The target is a phosphoesterase from Selenomonadales, possibly one domain of it: MRIGVMSDSHGDEDAVKKAVQSAGNVDVWLHAGDYYHDVNFIRKNHITKIVSVAGNCDGIGIKCPEEEFVQCAGKEIWICHGHRYGVKSSTRELEWMAKTYEVDIAIYGHSHIPEMHWEDELLILNPGSVSRPRFKNPTFAIIEIDDWGNIKPEIIELV

The starting design is a 64-residue minibinder: SRREELLKEMEELEEEYIEAMKELSEALEKATSEKEREEVLMIMDVQTIAFQYKMQRLIRKLNQ

A model of the two together, with the target as the first chain:
């Protein structure tokens, strides 16, 4: 299974299109907020599943949840934007929450900085900003889950 | 059996949740600042979400 992950697109439809083209075929797109609806054009042209969460810059009266639990290839994924959990300063709170939920993968955004590390068998992943990186180039992520259940994450630069 | 194991896991999950909530309720009563109170309430919310999510996961397995 091949999972596309992006965040913090901030209304830049061209950046989202570039990431989708660069990723190729994916089974699911996950968007970690700001703005959750920027991936909606994918629904019109593809049968790819899309899961989005609301970020801190998403508007009032939205019908998008701030957090979601997603199941992919037998793995449990928790996705949030991270703005409520101080992720610009530390991932400690988010890591504690993910461990408490007993998920396999925790996805966040908000910082516009790509980050990836393991806490034992828990993957902590920020795809960075697909349009407005804090440093260097825009990024997104690909997570592959093979037939043995191995989780293989990668941060992809859009150059 | 697989069913008996899942039902036992659900029971253990409920017992853990009840115990955690008892401890957090005591901590809330002892909180001396607004910051400490907000922190305890946040932990209670996370424990409740975790309980609901993990229970739903077990129920999905029972229905397979």
């Amino acid at each position: 299974m091949r999972i596309g992950v992006m965040s913090d697109s901030h209304g830049d439809e061209d950046a989202v299109k570039k990431a989708v083209q660069s990723a190729g075929n994916v089974d699911v797109w996950l968007h970690a907020g700001d703005y959750y609806h920027d991936v909606n054009f994918i629904r019109k042209n593809h049968i790819t599943k899309i899961v989005s969460v609301a970020g801190n810059c998403d508007g009032i009266g939205i019908k998008c949840p701030e957090e979601e639990f997603v199941q992919c290839a037998g793995k449990e994924i928790w996705i949030c934007h991270g703005h409520r959990y101080g992720v610009k300063s530390s991932t400690r709170e988010l890591e504690w929450m993910a461990k408490t939920y007993e998920v396999d993968i925790a996805i966040y955004g908000h910082s516009h900085i790509p980050e990836m590390h393991w806490e034992d068998e828990l993957l902590i992943l920020n795809p960075g900003s697909v349009s407005r990186p804090r440093f260097k180039n825009p990024t997104f992520a690909i997570i592959e889950i093979d037939d043995w259940g191995n989780i293989k994450p990668e941060i992809i630069e859009l150059v | 059996s697989r069913r008996e194991e899942l039902l036992k896991e659900m029971e253990e999950l409920e017992e853990e949740y009840i115990e955690a909530m008892k401890e957090l309720s005591e901590a809330l009563e002892k909180a001396t600042s607004e910051k400490e109170r907000e922190e305890v309430l946040m932990i209670m919310d996370v424990q409740t979400i975790a309980f609901q999510y993990k229970m739903q996961r077990l129920i999905r397995k029972l229905n397979q």

The site combines a helical stretch of the target (E93, W96, M97, T100, Y101) with strand residues (F69, Q71, E76) and loops (Y85, E102, V103). The binder meets it with helix 2, where I43, V46, I49 and A50 make mostly hydrophobic contacts, and Y53, K54, R57 and R60 reach the acidic E76 and E102. Residues numbered above 64 always belong to the target.

Nothing here was measured; every structure and outcome is a computed prediction. Each round mutates the template, meaning the best design so far, and is compared with it.

Is the binder improved by R60Q? It appears not; predicted binding worsens sharply. R60 lies against the target's Q71 and forms a salt bridge with E76, whereas the shorter, neutral glutamine holds no lasting contact. The binder's R57 takes over both partners but loses its hydrogen bond to the E102 backbone, and Y53 leaves V103. One arginine apparently cannot do the work of both.

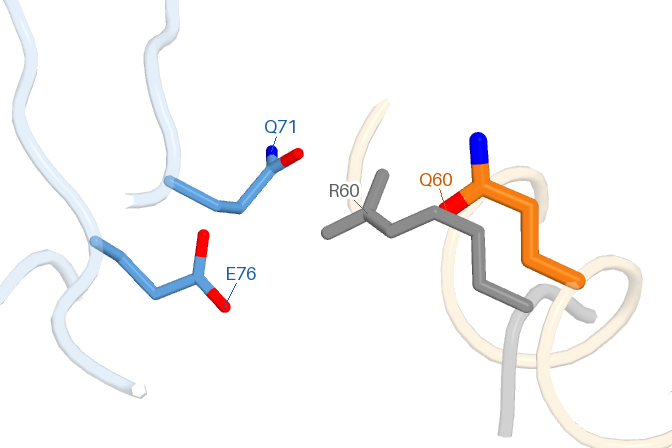
R60Q beside the target's Q71 and E76, with the old side chain in gray, the new one in orange and target residues in blue. Throughout, dashed lines are the polar contacts of just the one model drawn; only those that persist from model to model count as bonds in the text.

Should I43V and A50T go into the template? No; together they are predicted to undermine binding severely. I43 rests on the target's W96, and A50 on T100 and Y101. The variant has no reliable placement on the target. Valine may reach too little or threonine may crowd its neighbors, but the pair leaves the cause open.

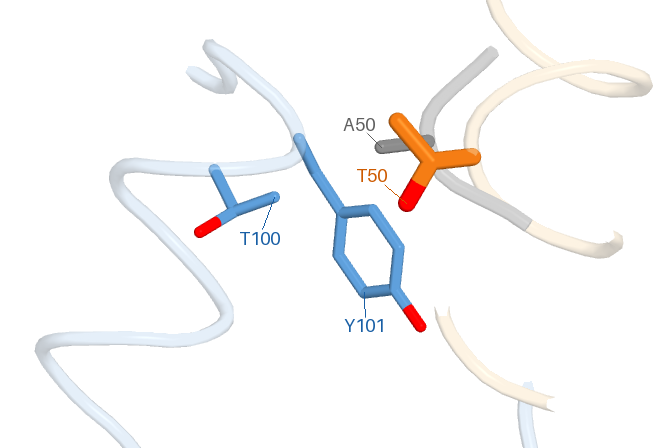
A50T with the target's T100 and Y101.

Gain, loss or no change from R57N with R60S? A large predicted loss. R57 touches E76 and hydrogen-bonds to the E102 backbone, while R60 pairs with E76. With both arginines replaced by short, neutral residues, no convincing complex emerges, plausibly because this acidic patch needs their reach and charge.

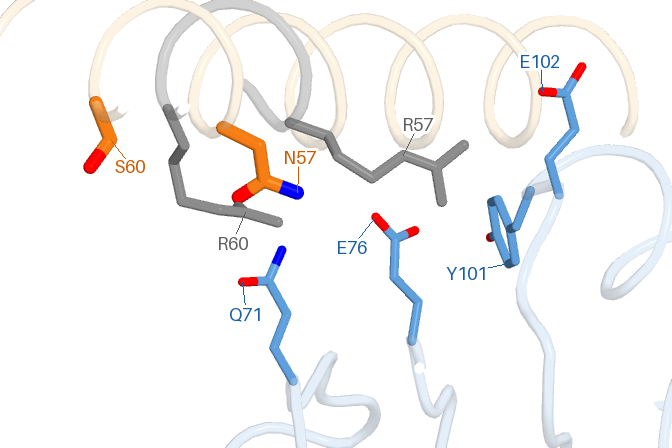
R57N and R60S near the target's Q71, E76, Y101 and E102.

Does S25T improve the binder? It appears not; predicted binding hardly changes. Position 25 is on helix 1, and neither serine nor threonine keeps contact with the target. A salt bridge appears between R57 and E76 without any evident benefit, and the template keeps serine.

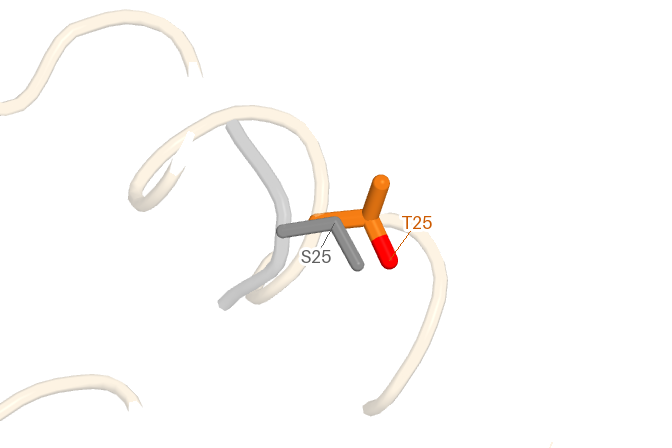
S25T, with no target residue close enough to be drawn.

Is I49T worth adopting? It is optional; modelled binding seems unaffected. Threonine sits against the target's F69 and Y101 just as isoleucine does. Both branch at the beta carbon, which may preserve the fit despite the added hydroxyl. I49 stays.

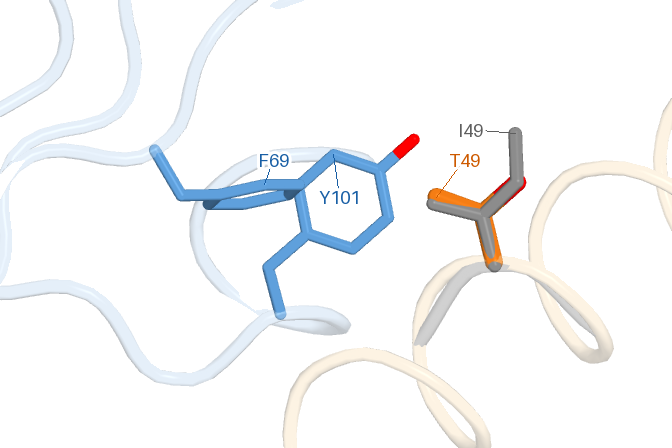
I49T against the target's F69 and Y101.

What comes of V46F with R60S? A large loss in predicted binding. V46 nestles among W96, M97, T100 and Y101, and R60 supplies a salt bridge to E76. The variant finds no dependable binding position. A phenyl ring may be too bulky here, although losing R60 could be enough to explain the result.

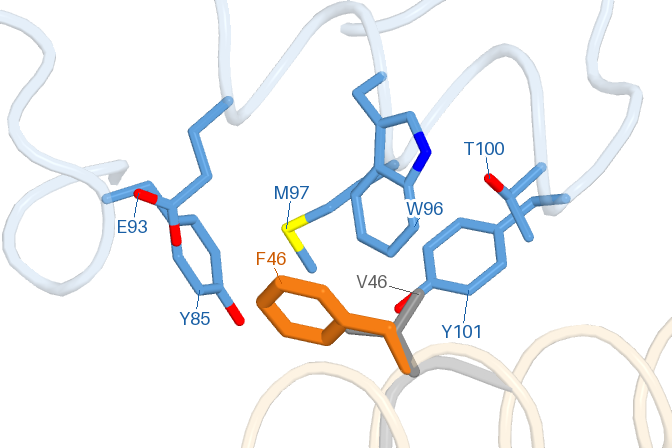
V46F laid onto the earlier design's pose, among the target's Y85, E93, W96, M97, T100 and Y101.

Is the binder improved by A50S? It appears not; computed binding is far worse. Alanine's methyl group lies against T100 and Y101, and adding just a hydroxyl leaves the complex without a credible arrangement. The spot probably has little room and offers a poor environment for a polar group.

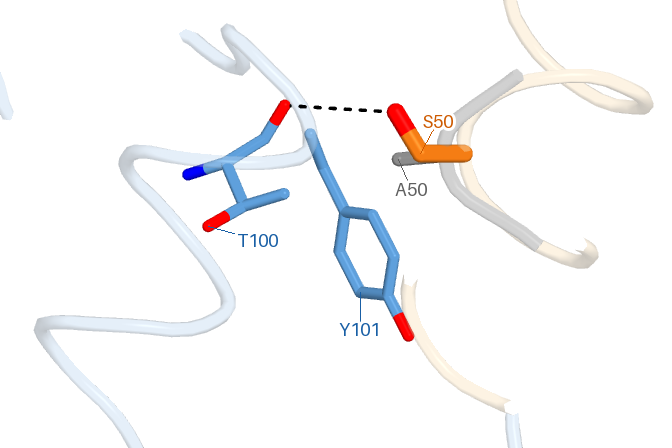
A50S facing the target's T100 and Y101.

Should V46I and Q47D be carried forward? No; they are expected to weaken binding greatly. I46 keeps W96 and M97 but loses valine's contacts with T100 and Y101, and the binder's I43 comes off W96. Q47 only grazes W96 and T100, while D47 grazes T100 alone. Extra bulk at 46 may disturb the fit, or aspartate, a poor helix former, may be responsible.

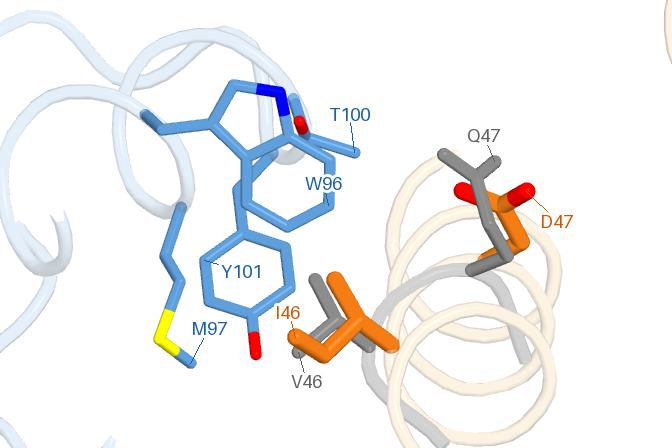
V46I and Q47D by the target's W96, M97, T100 and Y101.

Gain, loss or no change from I49Q with R57N? A steep predicted loss. Glutamine puts a polar amide where isoleucine meets the rings of F69 and Y101, and asparagine lacks the length with which R57 reaches E76 and E102. No trustworthy complex results, and either mutation could be the reason.

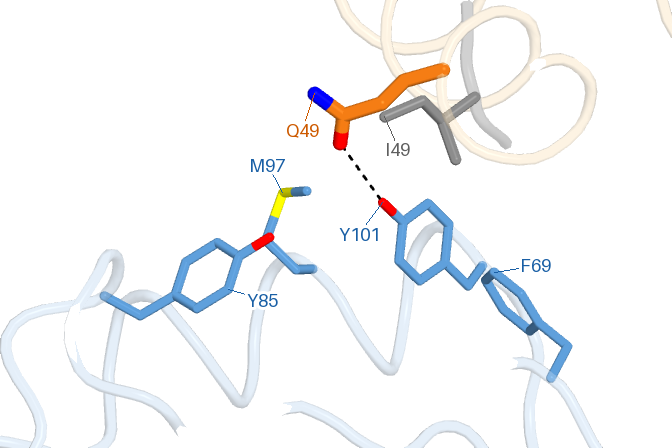
I49Q near the target's F69, Y85, M97 and Y101.

Does Y53F make a better binder? It appears not; modelled binding falls sharply. Tyrosine touches F69, E76, Y101 and V103 and hydrogen-bonds to E76. Phenylalanine loses that bond and the Y101 contact while keeping the rest. A large ring beside the E76 carboxylate may be costly when it has no hydroxyl to offer.

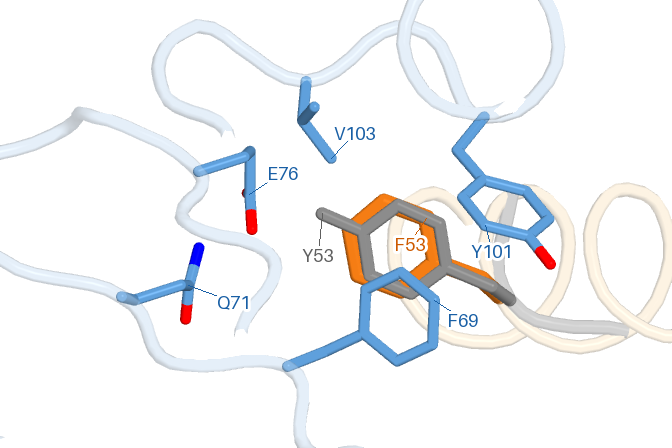
Y53F among the target's F69, Q71, E76, Y101 and V103.

Do Y53V and K54Q belong in the template? No; predicted binding suffers heavily. V53 retains only F69 and Y101. K54 has a salt bridge to E102 and a hydrogen bond to the T100 backbone, and Q54 gives up both, resting on Y101 instead.

The binder also shifts: its E39 pairs with the target's R92 and its M42 meets R92 and E93, while V46 leaves T100 and Y101 and I49 leaves F69. Losing the polar anchors may let the helix slide.

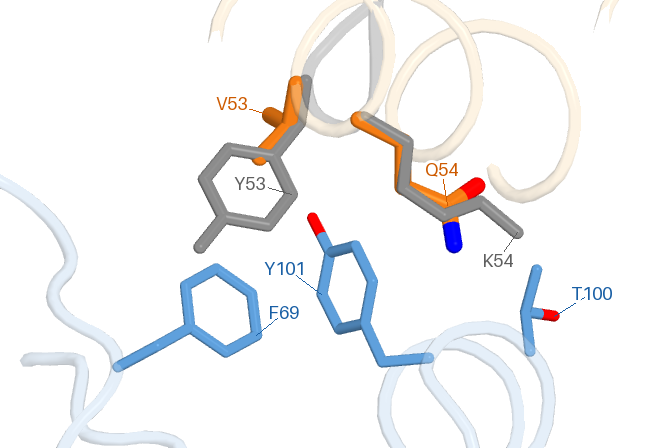
Y53V and K54Q with the target's F69, T100 and Y101, the old binder laid onto the new pose.

How does E39R with Y53V fare? It is a predicted gain, and the variant becomes the template. V53 touches only F69, so the tyrosine's hydrogen bond is dispensable in this setting. R57 gains a salt bridge to E76 and a hydrogen bond to the Y101 backbone, and the binder's M42 settles on W96.

Position 39 has no persistent contact before or after, though a positive charge may suit the nearby acidic surface. Valine may free space for R57, with K54 still in place this time, but neither mutation can be credited alone.

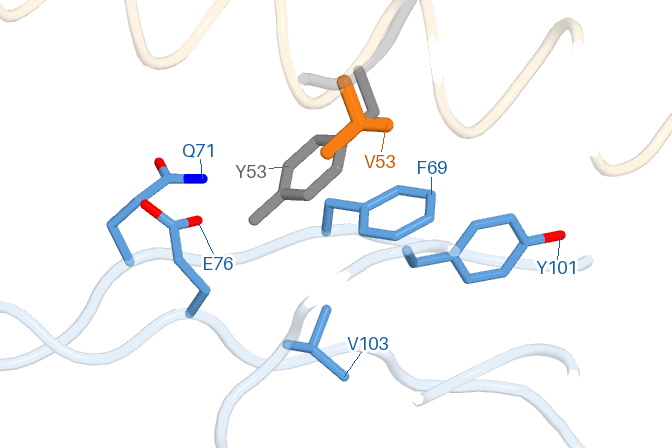
Y53V with the target's F69, Q71, E76, Y101 and V103.

Is this new template improved by I49T? It appears not; computed binding stays about level. Threonine again keeps isoleucine's contacts with F69 and Y101, so the tolerance survives the smaller neighbor at 53. The template retains I49.

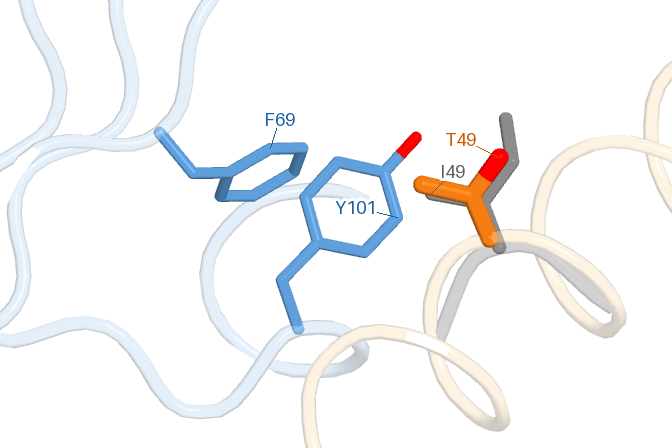
I49T beside the target's F69 and Y101.

Should A50N be taken up? No; it is predicted to damage binding badly. An amide replaces the methyl that fits against T100 and Y101, and the binder can no longer be placed with confidence. As with serine, added size and polarity seem unwelcome in this close contact.

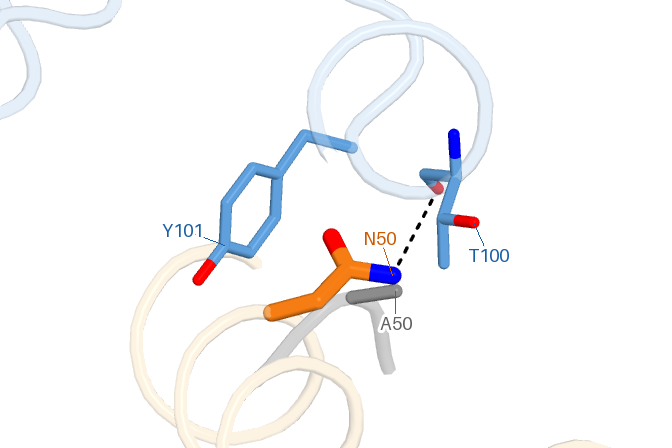
A50N next to the target's T100 and Y101.

Gain, loss or no change from I49F? A large modelled loss. Phenylalanine still touches F69 and Y101, but the binder's V46 loses M97 and Y101. The ring probably props the helix away from the surface, so matching an aromatic patch with another aromatic need not help.

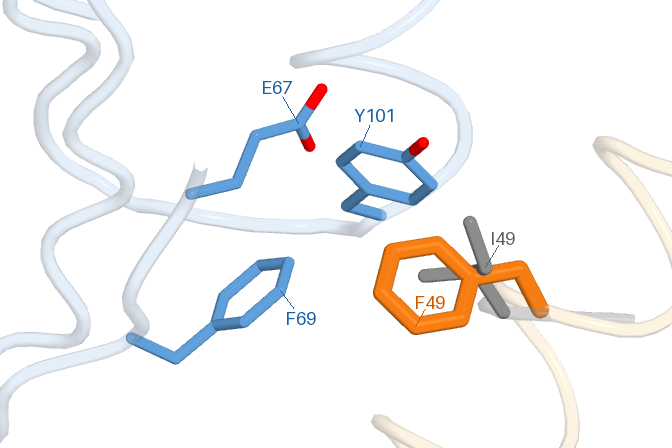
I49F near the target's E67, F69 and Y101.

Does K54T help the binder? It appears not; predicted binding drops steeply. Lysine reaches the T100 backbone and pairs with E102, whereas the threonine variant has no reliable docked position. A short, uncharged side chain presumably cannot replace this anchor, which also fits the earlier result involving K54Q.

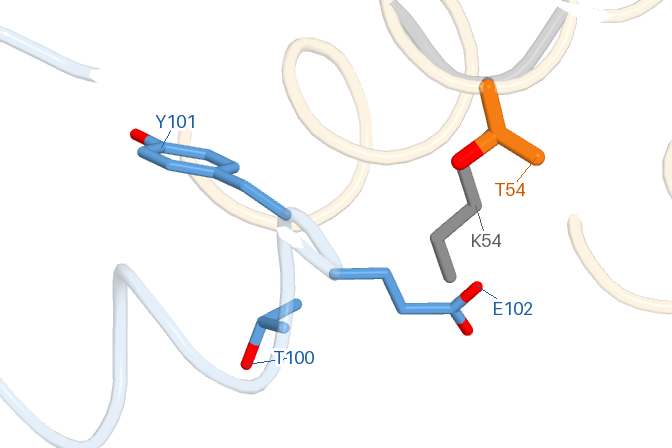
K54T laid onto the earlier design's pose, with the target's T100, Y101 and E102.

Should the template take I49L and R57Q? No; binding is expected to be far weaker. Leucine changes the branching of the residue facing F69 and Y101. Glutamine removes the arginine that now pairs with E76 and bonds to the Y101 and E102 backbones. No convincing complex forms; losing R57 is a plausible cause, but leucine may contribute.

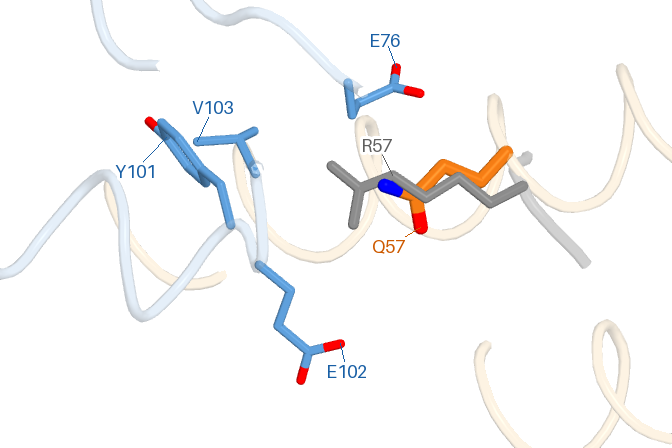
R57Q by the target's E76, Y101, E102 and V103.

What is the effect of M42F? A predicted gain, and this variant becomes the template. Methionine touches W96, whereas phenylalanine lies against Y85, E93 and M97. The binder's R39 now also forms a salt bridge with E93. The rigid ring seems to cover a broader patch at this end of the site, perhaps positioning the arginine as well.

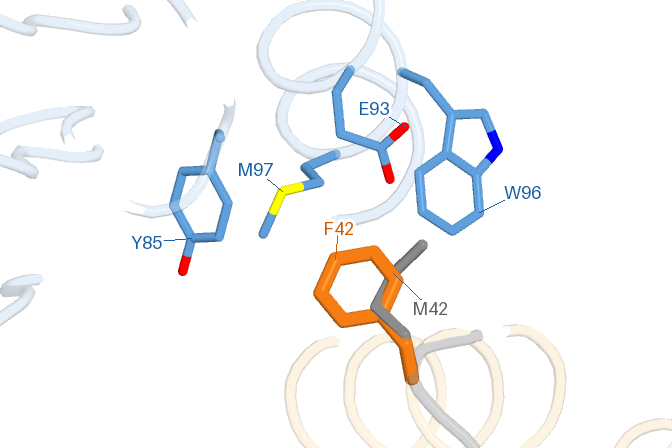
M42F among the target's Y85, E93, W96 and M97.

With F42 in place, is the binder improved by I49T? It appears not; predicted binding is much the same. Threonine once more matches isoleucine's contacts with F69 and Y101, suggesting that a compact, branched shape matters more here than being fully hydrophobic. I49 is kept.

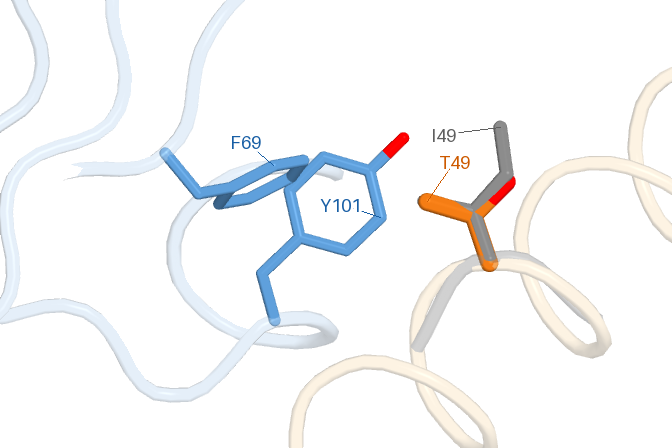
I49T alongside the target's F69 and Y101.

The best design overall carries E39R, M42F and Y53V. It is predicted to bind far better than the starting design, with a confidently modelled interface: SRREELLKEMEELEEEYIEAMKELSEALEKATSEKERERVLFIMDVQTIAFQVKMQRLIRKLNQ

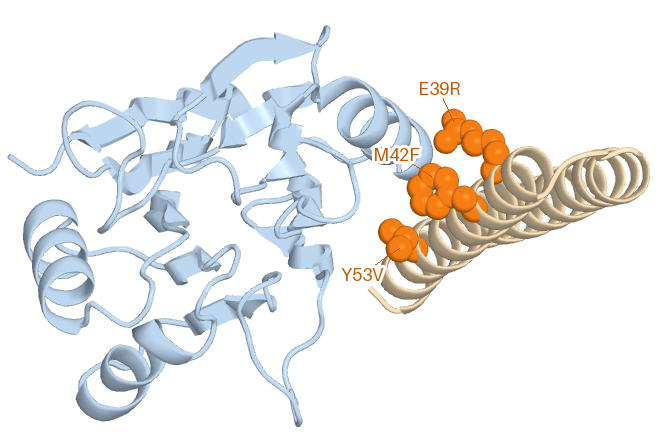
The whole final complex, with the target in pale blue, the binder in pale orange and side chains that differ from the start as orange spheres.

For this target, the predictions favor a helix with a closely fitting hydrophobic middle and positive charges at both ends of its contact face. At one end, the binder's F42 covers the target's Y85, E93 and M97, with R39 pairing with E93. In the middle, they favor keeping I43 on W96, V46 among W96, M97, T100 and Y101, and the small A50 against T100 and Y101. Position 49 takes isoleucine or threonine against F69 and Y101. Valine suits position 53 in the company of R39 and K54. At the other end, long basic side chains are preferred: K54 for E102, R57 for E76 and the nearby backbone, and R60 for Q71 and E76.

The predictions argue against larger or polar residues at 50, phenylalanine at 49 or 53, and neutral replacements at 54 or 60. Enlarging V46, shortening I43 and replacing R57 also look risky, though each was tried only alongside another mutation.